# Designing a minibinder against a Leptospira phage CI repressor

The target is a bacteriophage CI repressor protein from Leptospira, possibly just one domain of it. Its site is a mostly helical surface mixing hydrophobic, polar and charged side chains. All structures and outcomes here are computed predictions, and none comes from an experiment.

Target sequence: MNGDPKTDGISERLYALIAALGITQKEFAEKLGVSPAFINDVLKRGKSFSQETIVKLAFKFHVNINWFLTGTGSMFLPPPDEADKQTDEIRFVIRKLRERDGMFKFVQTIIKTTDSEWKKIQEMVRVLLGDD

The starting binder, 93 residues in three helices: DDLLTEILRNNIRIARLLIELKKEGSEDNRELIREARLFMPIAQLMFEFFARIEERGEMTEEDEEDLREFLAAQRNFAERVERRIRRRRRRRR

Co-folded model of the target and the binder:
Amino acid sequence: MNGDPKTDGISERLYALIAALGITQKEFAEKLGVSPAFINDVLKRGKSFSQETIVKLAFKFHVNINWFLTGTGSMFLPPPDEADKQTDEIRFVIRKLRERDGMFKFVQTIIKTTDSEWKKIQEMVRVLLGDD
Amino acid sequence: DDLLTEILRNNIRIARLLIELKKEGSEDNRELIREARLFMPIAQLMFEFFARIEERGEMTEEDEEDLREFLAAQRNFAERVERRIRRRRRRRR
């Protein structure tokens, strides 16, 4: 009876994923290219998927790997119409960031801010967006 | 090797480092945990964005340049976290 961080959330989310897909553990294993025994080991014995198997979850089942690995966000990637809206919004944001020096340099800077600095940045952005 | 797949690989790498940082339980890891928690959603959004524009046939040369820059940032971040974990483990010993 061990609090293994690798299995606390992942085996539960794997159960939830297979249930949501509406397929058997055997069918799930076959699509991933692993044995049903290995799936059972992940569910019950704390085995970890390889990096390549996790990548397959994203491509074969449209799984959000942030959700799978950490529990944050939605189980699945957005459906096509929501994905189009999101993509258009991101392209607009990227274009705006290009008007300043280095889009990804700016994002890296934001990632490094403290909670206090982030609050100040949010306030400054609110003022800037109020111009229009 | 597909650049889109590499975003996912790097994000998985960062997720595993986040789990390692949490296992250590050190107060000194708080900033690194916060940085990883911010980077991972951004990386997921970048994957979704680049995957969708590729699916729509809209990937430009400029988009590929942006993708490569993002991948470099992911790798640099993961490497920085890995170096700190190794150095902190040595100090605790």
């Amino acid at each position: 009876m061990n609090g293994d961080p690798k299995t606390d959330g992942i085996s539960e989310r794997l159960y939830a994923l297979i249930a949501a897909l509406g397929i058997t553990q055997k069918e799930f294993a076959e699509k991933l290219g692993v044995s049903p025994a290995f799936i059972n080991d992940v569910l019950k014995r704390g085995k970890s998927f390889s990096q390549e198997t996790i990548v397959k979850l994203a491509f074969k089942f449209h799984v959000n790997i942030n959700w799978f690995l950490t529990g944050t966000g939605s189980m699945f990637l957005p459906p096509p119409d929501e994905a189009d809206k999101q993509t258009d919004e991101i392209r607009f944001v990227i274009r705006k960031l290009r008007e300043r020096d280095g889009m990804f340099k700016f994002v890296q800077t934001i990632i490094k801010t403290t909670d206090s600095e982030w609050k100040k940045i949010q306030e400054m952005v609110r003022v800037l967006l109020g111009d229009d | 090797d597909d650049l889109l797949t590499e975003i996912l690989r790097n994000n998985i790498r960062i997720a595993r480092l986040l789990i390692e940082l949490k296992k250590e339980g050190s107060e000194d890891n708080r900033e690194l945990i916060r940085e990883a928690r911010l980077f991972m959603p951004i990386a997921q959004l970048m994957f979704e964005f680049f995957a969708r524009i590729e699916e729509r046939g809209e990937m430009t040369e400029e988009d590929e340049e942006d993708l490569r820059e993002f991948l470099a940032a992911q790798r640099n971040f993961a490497e920085r976290v890995e170096r700190r974990i190794r150095r902190r483990r040595r100090r605790r010993r």

Each variant is built on the best design so far, the current lead, and compared with it.

## The binder's middle helix and its neighbours

Binder F49 lies in helix 2, against target T87, I90, R91 and I94. What does F49->A do? The modelled interface improves, and this variant becomes the lead. Alanine still touches target T87 and I90, while binder L38 gains target V107 and binder F47 gains target A58 and L77. Removing the ring may let the helix settle better.

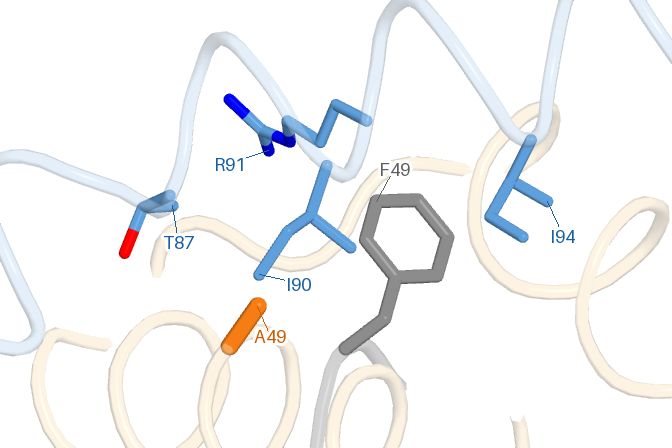
F49->A beside target T87, I90, R91 and I94, with the old side chain gray, the new one orange and target residues blue. These views use one predicted model apiece and draw its polar contacts as dashes; the discussion ignores those that don't recur across predictions.

Binder E48 rests on target L77 and P78, while A73, in helix 3, has no steady partner. How does E48->L + A73->Y fare? Predicted binding is weaker. Leucine keeps the same neighbours and tyrosine reaches target F104, but binder L8 loses target I65. The pair alone cannot tell us which mutation costs more.

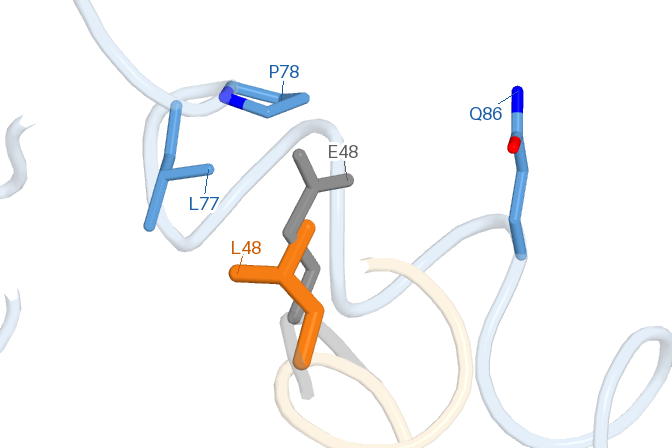
E48->L near target L77, P78 and Q86.

Binder L45 touches target I90. What happens with L45->Q? The modelled interface deteriorates. Glutamine only grazes I90, and the contacts with target V107 and L77 disappear. A polar amide is probably a poor partner for isoleucine.

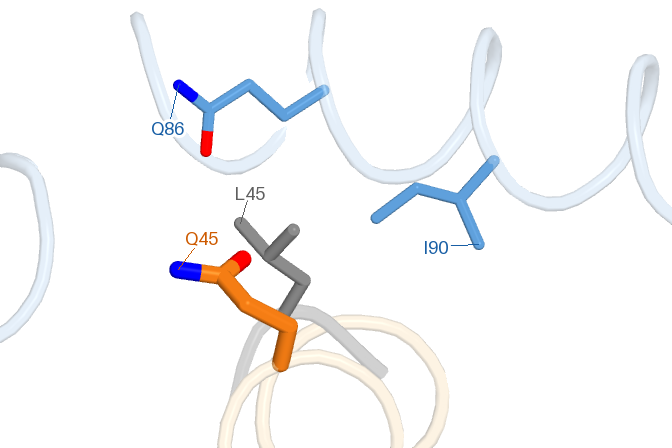
L45->Q near target Q86 and I90.

Binder F39 brushes target Q108, and binder E69 forms a salt bridge with target R98. What follows from F39->Y + E69->D? The prediction is essentially unchanged, so the lead stays. Tyrosine meets target F104, and aspartate keeps the bridge, suggesting that a shorter acid can serve here.

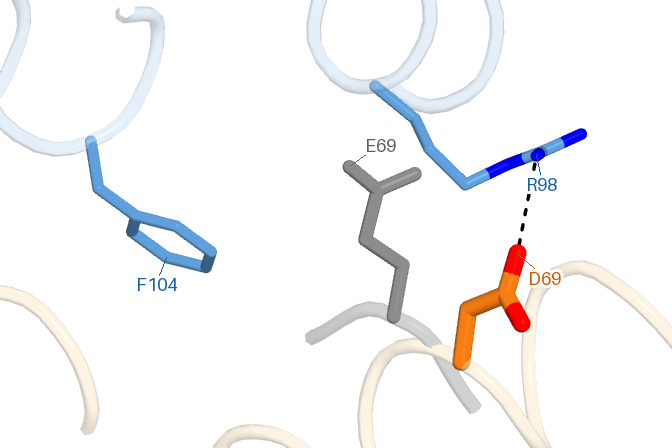
E69->D with target R98 and F104.

Binder A73 still lacks a steady contact. What does A73->Y do alone? It is predicted to weaken binding greatly, and the binder can no longer be placed reliably. That leaves no trustworthy contacts to explain the drop.

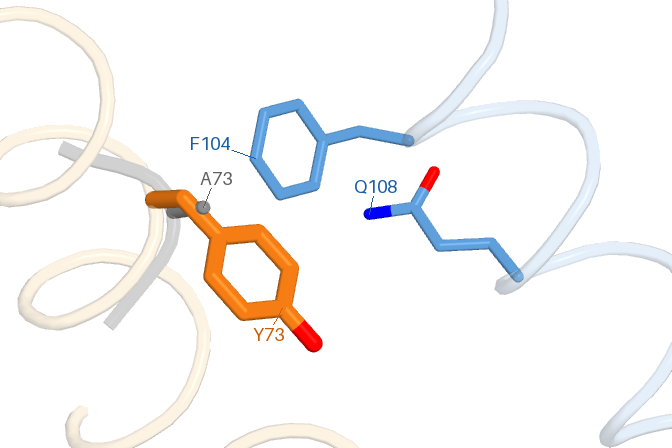
A73->Y near target F104 and Q108.

Binder L38 sits against target V107 and I111, and binder E48 against target L77 and P78. Where does L38->F + E48->L take us? Predicted binding is stronger, and both mutations enter the lead. Phenylalanine keeps V107 and I111, while leucine now lies against target P78 and A83. Both patches are nonpolar and plausibly suit these side chains, though the credit cannot be divided.

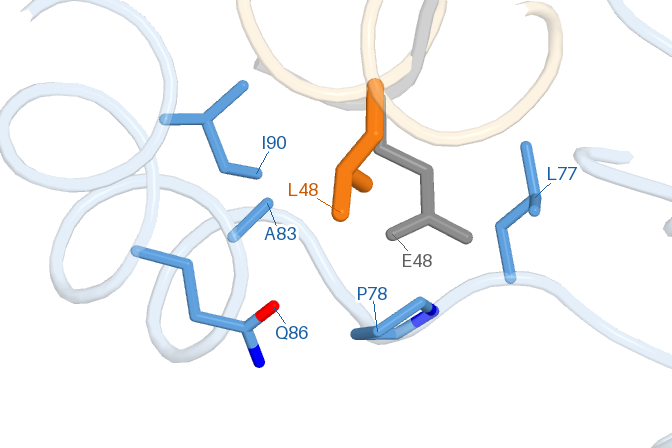
E48->L among target L77, P78, A83, Q86 and I90.

Binder L45 contacts target I90, and binder F47 spans target A58, F59 and L77. What is the effect of L45->Q + F47->M? The predicted effect is negative. Glutamine stays on I90, but methionine retains only F59. Since L45->Q was already unfavorable alone, methionine's share is uncertain.

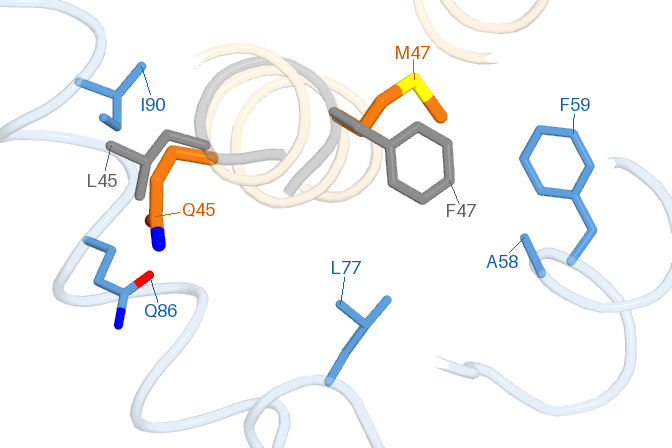
L45->Q + F47->M with target A58, F59, L77, Q86 and I90.

## Across the three helices

In helix 1, binder A15 touches target L69, while binder K23 has no regular partner. How does A15->P + K23->D turn out? This variant is far inferior by the score. Proline still meets L69 and aspartate skims target M1, but the binder shifts, and helix 1 loses its links to target E52, F59 and N66. Proline, which interrupts a helix's backbone hydrogen bonds, is the likelier cause, though it is not tested alone.

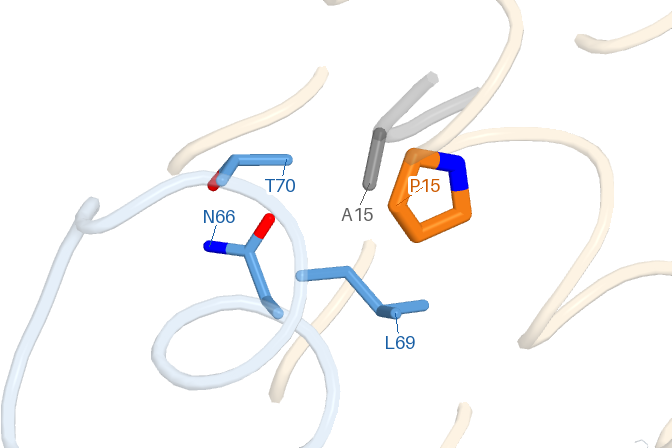
A15->P near target N66, L69 and T70.

Back in helix 2, binder L45 lies on target I90 and binder F47 on target A58, F59 and L77. What comes of L45->F + F47->Y? The modelled interface deteriorates. Phenylalanine keeps I90, and tyrosine holds F59 and L77 but loses A58. The added bulk or the hydroxyl may fit poorly.

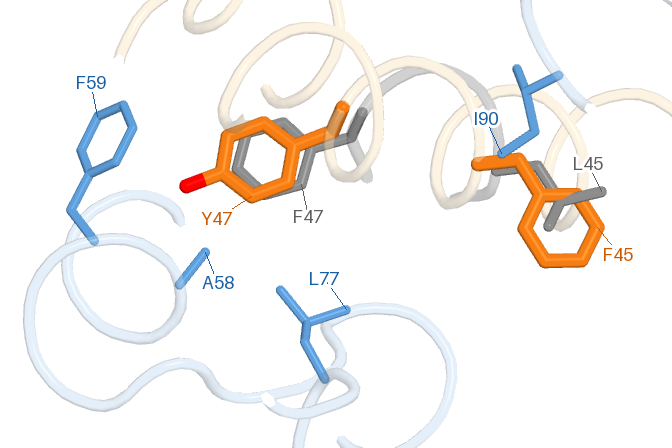
L45->F + F47->Y with target A58, F59, L77 and I90.

Binder E62, in helix 3, forms salt bridges with target R95 and R98 but also sits near the like charge of target E99. What does E62->G change? Predicted binding stays about level, and the lead is kept. Glycine has no lasting contact, while binder E35 gains a bridge to target K112. That gain, or relief from repulsion, may offset the lost bridges.

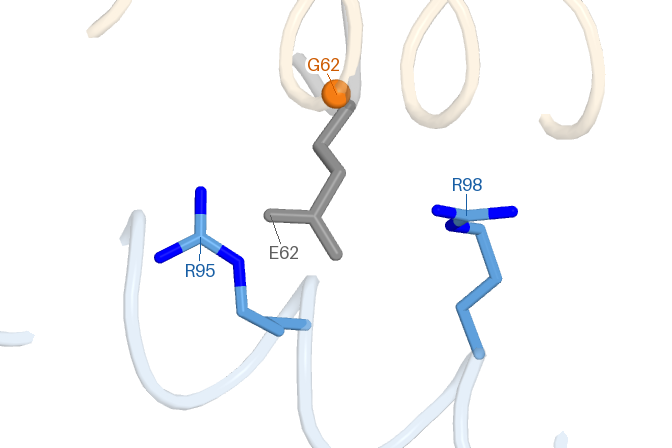
E62->G near target R95 and R98.

Binder M40 meets target N66 through its side chain and a backbone hydrogen bond, and binder E65 leans on target R98. How does M40->S + E65->D compare? Predicted binding is much weaker. Serine keeps only the hydrogen bond. Aspartate still touches R98, although binder D66 stops packing there. Losing methionine's bulk may matter, but neither mutation is isolated.

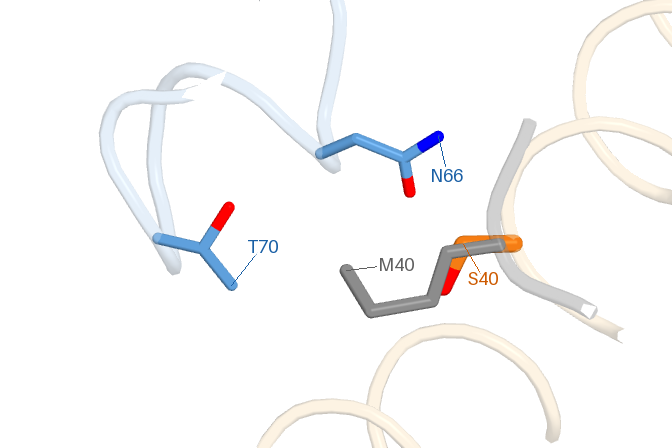
M40->S near target N66 and T70.

Binder R9 touches target Q51 and bridges to target E52, while binder Q44 hydrogen-bonds to target N64 and touches target L77. What about R9->I + Q44->N? The predicted effect is neutral, and neither is adopted. Isoleucine only brushes target Q51 and V55, and asparagine keeps the N64 bond. The E52 bridge appears dispensable.

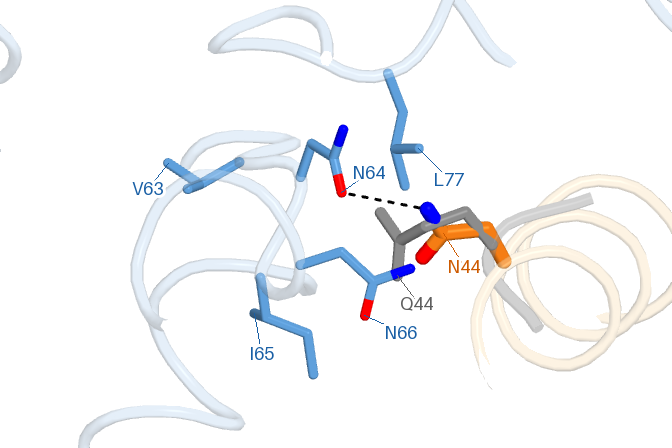
Q44->N near target V63, N64, I65, N66 and L77.

Binder R9 thus retains target Q51 and E52, and the backbone of binder E58, in a loop, hydrogen-bonds to target R91. What does R9->H + E58->W bring? The modelled interface deteriorates sharply. Histidine keeps only Q51, and tryptophan makes a glancing contact with R91, without the bond. Because the previous variant tolerated losing the E52 bridge, suspicion falls on the loop mutation, although histidine is not cleared.

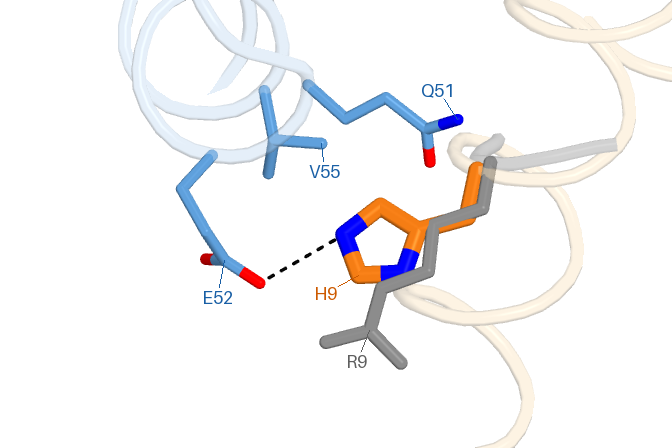
R9->H near target Q51, E52 and V55.

## Around target F59, N66 and F104

Binder P41, within helix 2, grazes target N66, and binder A51 makes no steady contact. What results from P41->T + A51->R? The pair is predicted to strengthen binding and is carried forward. Threonine remains marginal at N66, but arginine lies against target F59 and hydrogen-bonds to the backbone of target A58 and F59. Those bonds are a plausible source of the gain, though removing proline could also steady the helix.

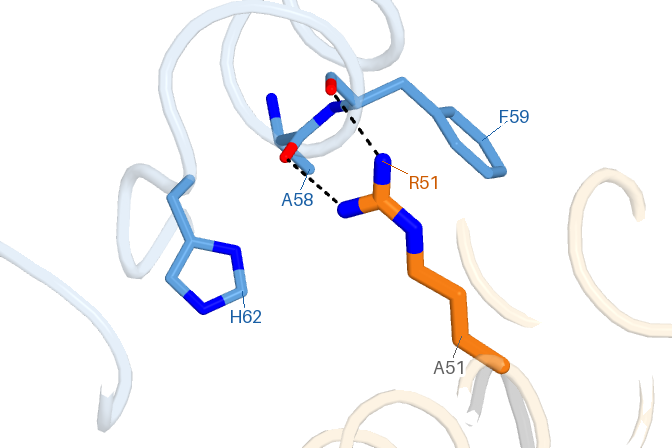
A51->R near target A58, F59 and H62.

Binder F39 lightly touches target Q108, while binder F47 covers target A58, F59 and L77. How does F39->Y + F47->V do? It is inferior by the score. Tyrosine hydrogen-bonds to Q108, but valine has no steady partner, and binder R51 loses its bond to A58. F39->Y was tolerated in an earlier pair, so valine's short reach is the likelier problem.

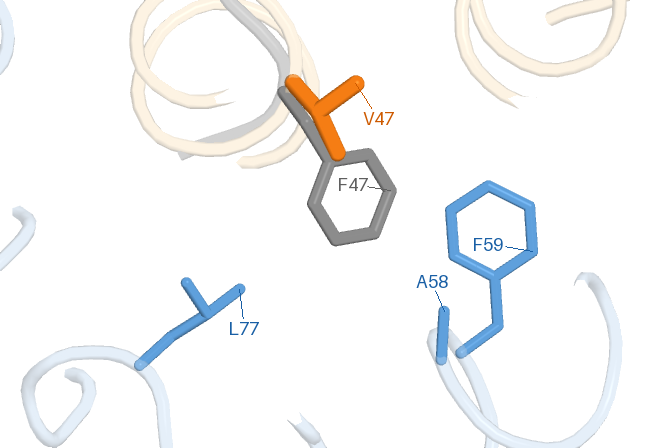
F47->V near target A58, F59 and L77.

Binder Q44 now hydrogen-bonds to target N66 and touches target L77, and binder F50 rests on target R91 and I94. What happens with Q44->N + F50->A? The prediction hardly moves, so the lead stands. Asparagine bonds to target N64, and alanine loses touch with the target. The ring at binder position 50 seems not to be essential.

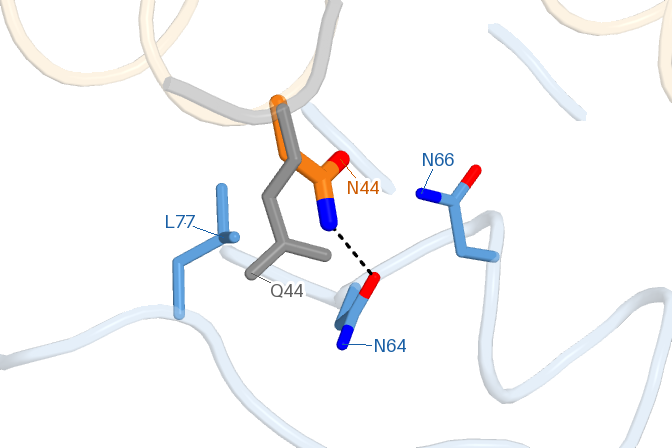
Q44->N near target N64, N66 and L77.

Binder E31 lies against target K112, and in this lead binder A73 touches target F104. What does E31->P + A73->Y give? The modelled interface improves, and this variant takes the lead. Both residues keep their partners, and binder R34 gains a hydrogen bond to the backbone of target K112. Proline may suit the start of helix 2. Tyrosine featured in two poorer variants, so either the altered surroundings now accommodate it or proline outweighs its cost.

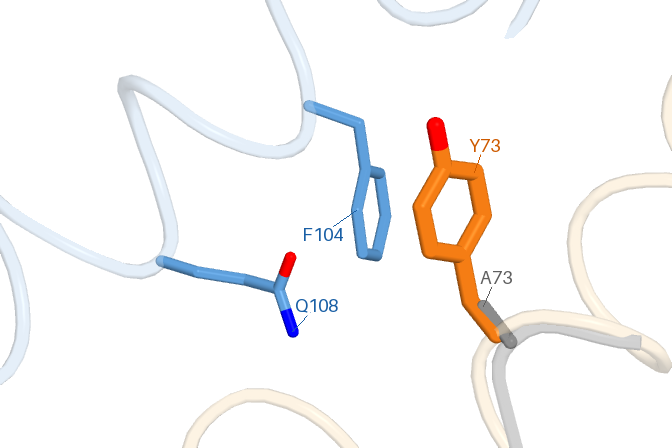
A73->Y near target F104 and Q108.

## What the target asks of a binder

That variant is the overall best, far superior to the start by the score and with a confidently predicted interface. It carries E31->P + L38->F + P41->T + E48->L + A51->R + F49->A + A73->Y.

Final sequence: DDLLTEILRNNIRIARLLIELKKEGSEDNRPLIREARFFMTIAQLMFLAFRRIEERGEMTEEDEEDLREFLAYQRNFAERVERRIRRRRRRRR

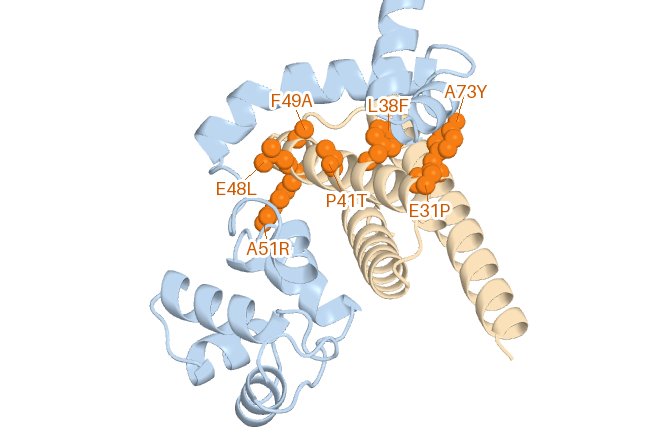
The final complex, with the target pale blue, the binder pale orange and side chains that differ from the start as orange spheres.

The predictions favor a largely hydrophobic face on binder helix 2: phenylalanine at 47 against target A58, F59 and L77, leucine at 45 against target I90, and a small residue at 49 beside target T87. Binder F38 on target V107 and I111, L48 on target P78 and A83, and R51 on the backbone of target A58 and F59 are also favored, though each arrived in a pair. Binder L8, I12 and A15 cover the target's V55, I65 and L69 patch, and acids in helix 3 face target R91, R95 and R98, although the bridges from binder E62 and R9 look optional.

The predictions argue against glutamine at binder position 45 and, from paired mutations only, against replacing F47, shortening M40, or placing proline at 15 or tryptophan at 58. Tyrosine at 73 appears favorable only in the right company, so it needs reassessing whenever the rest of the binder changes.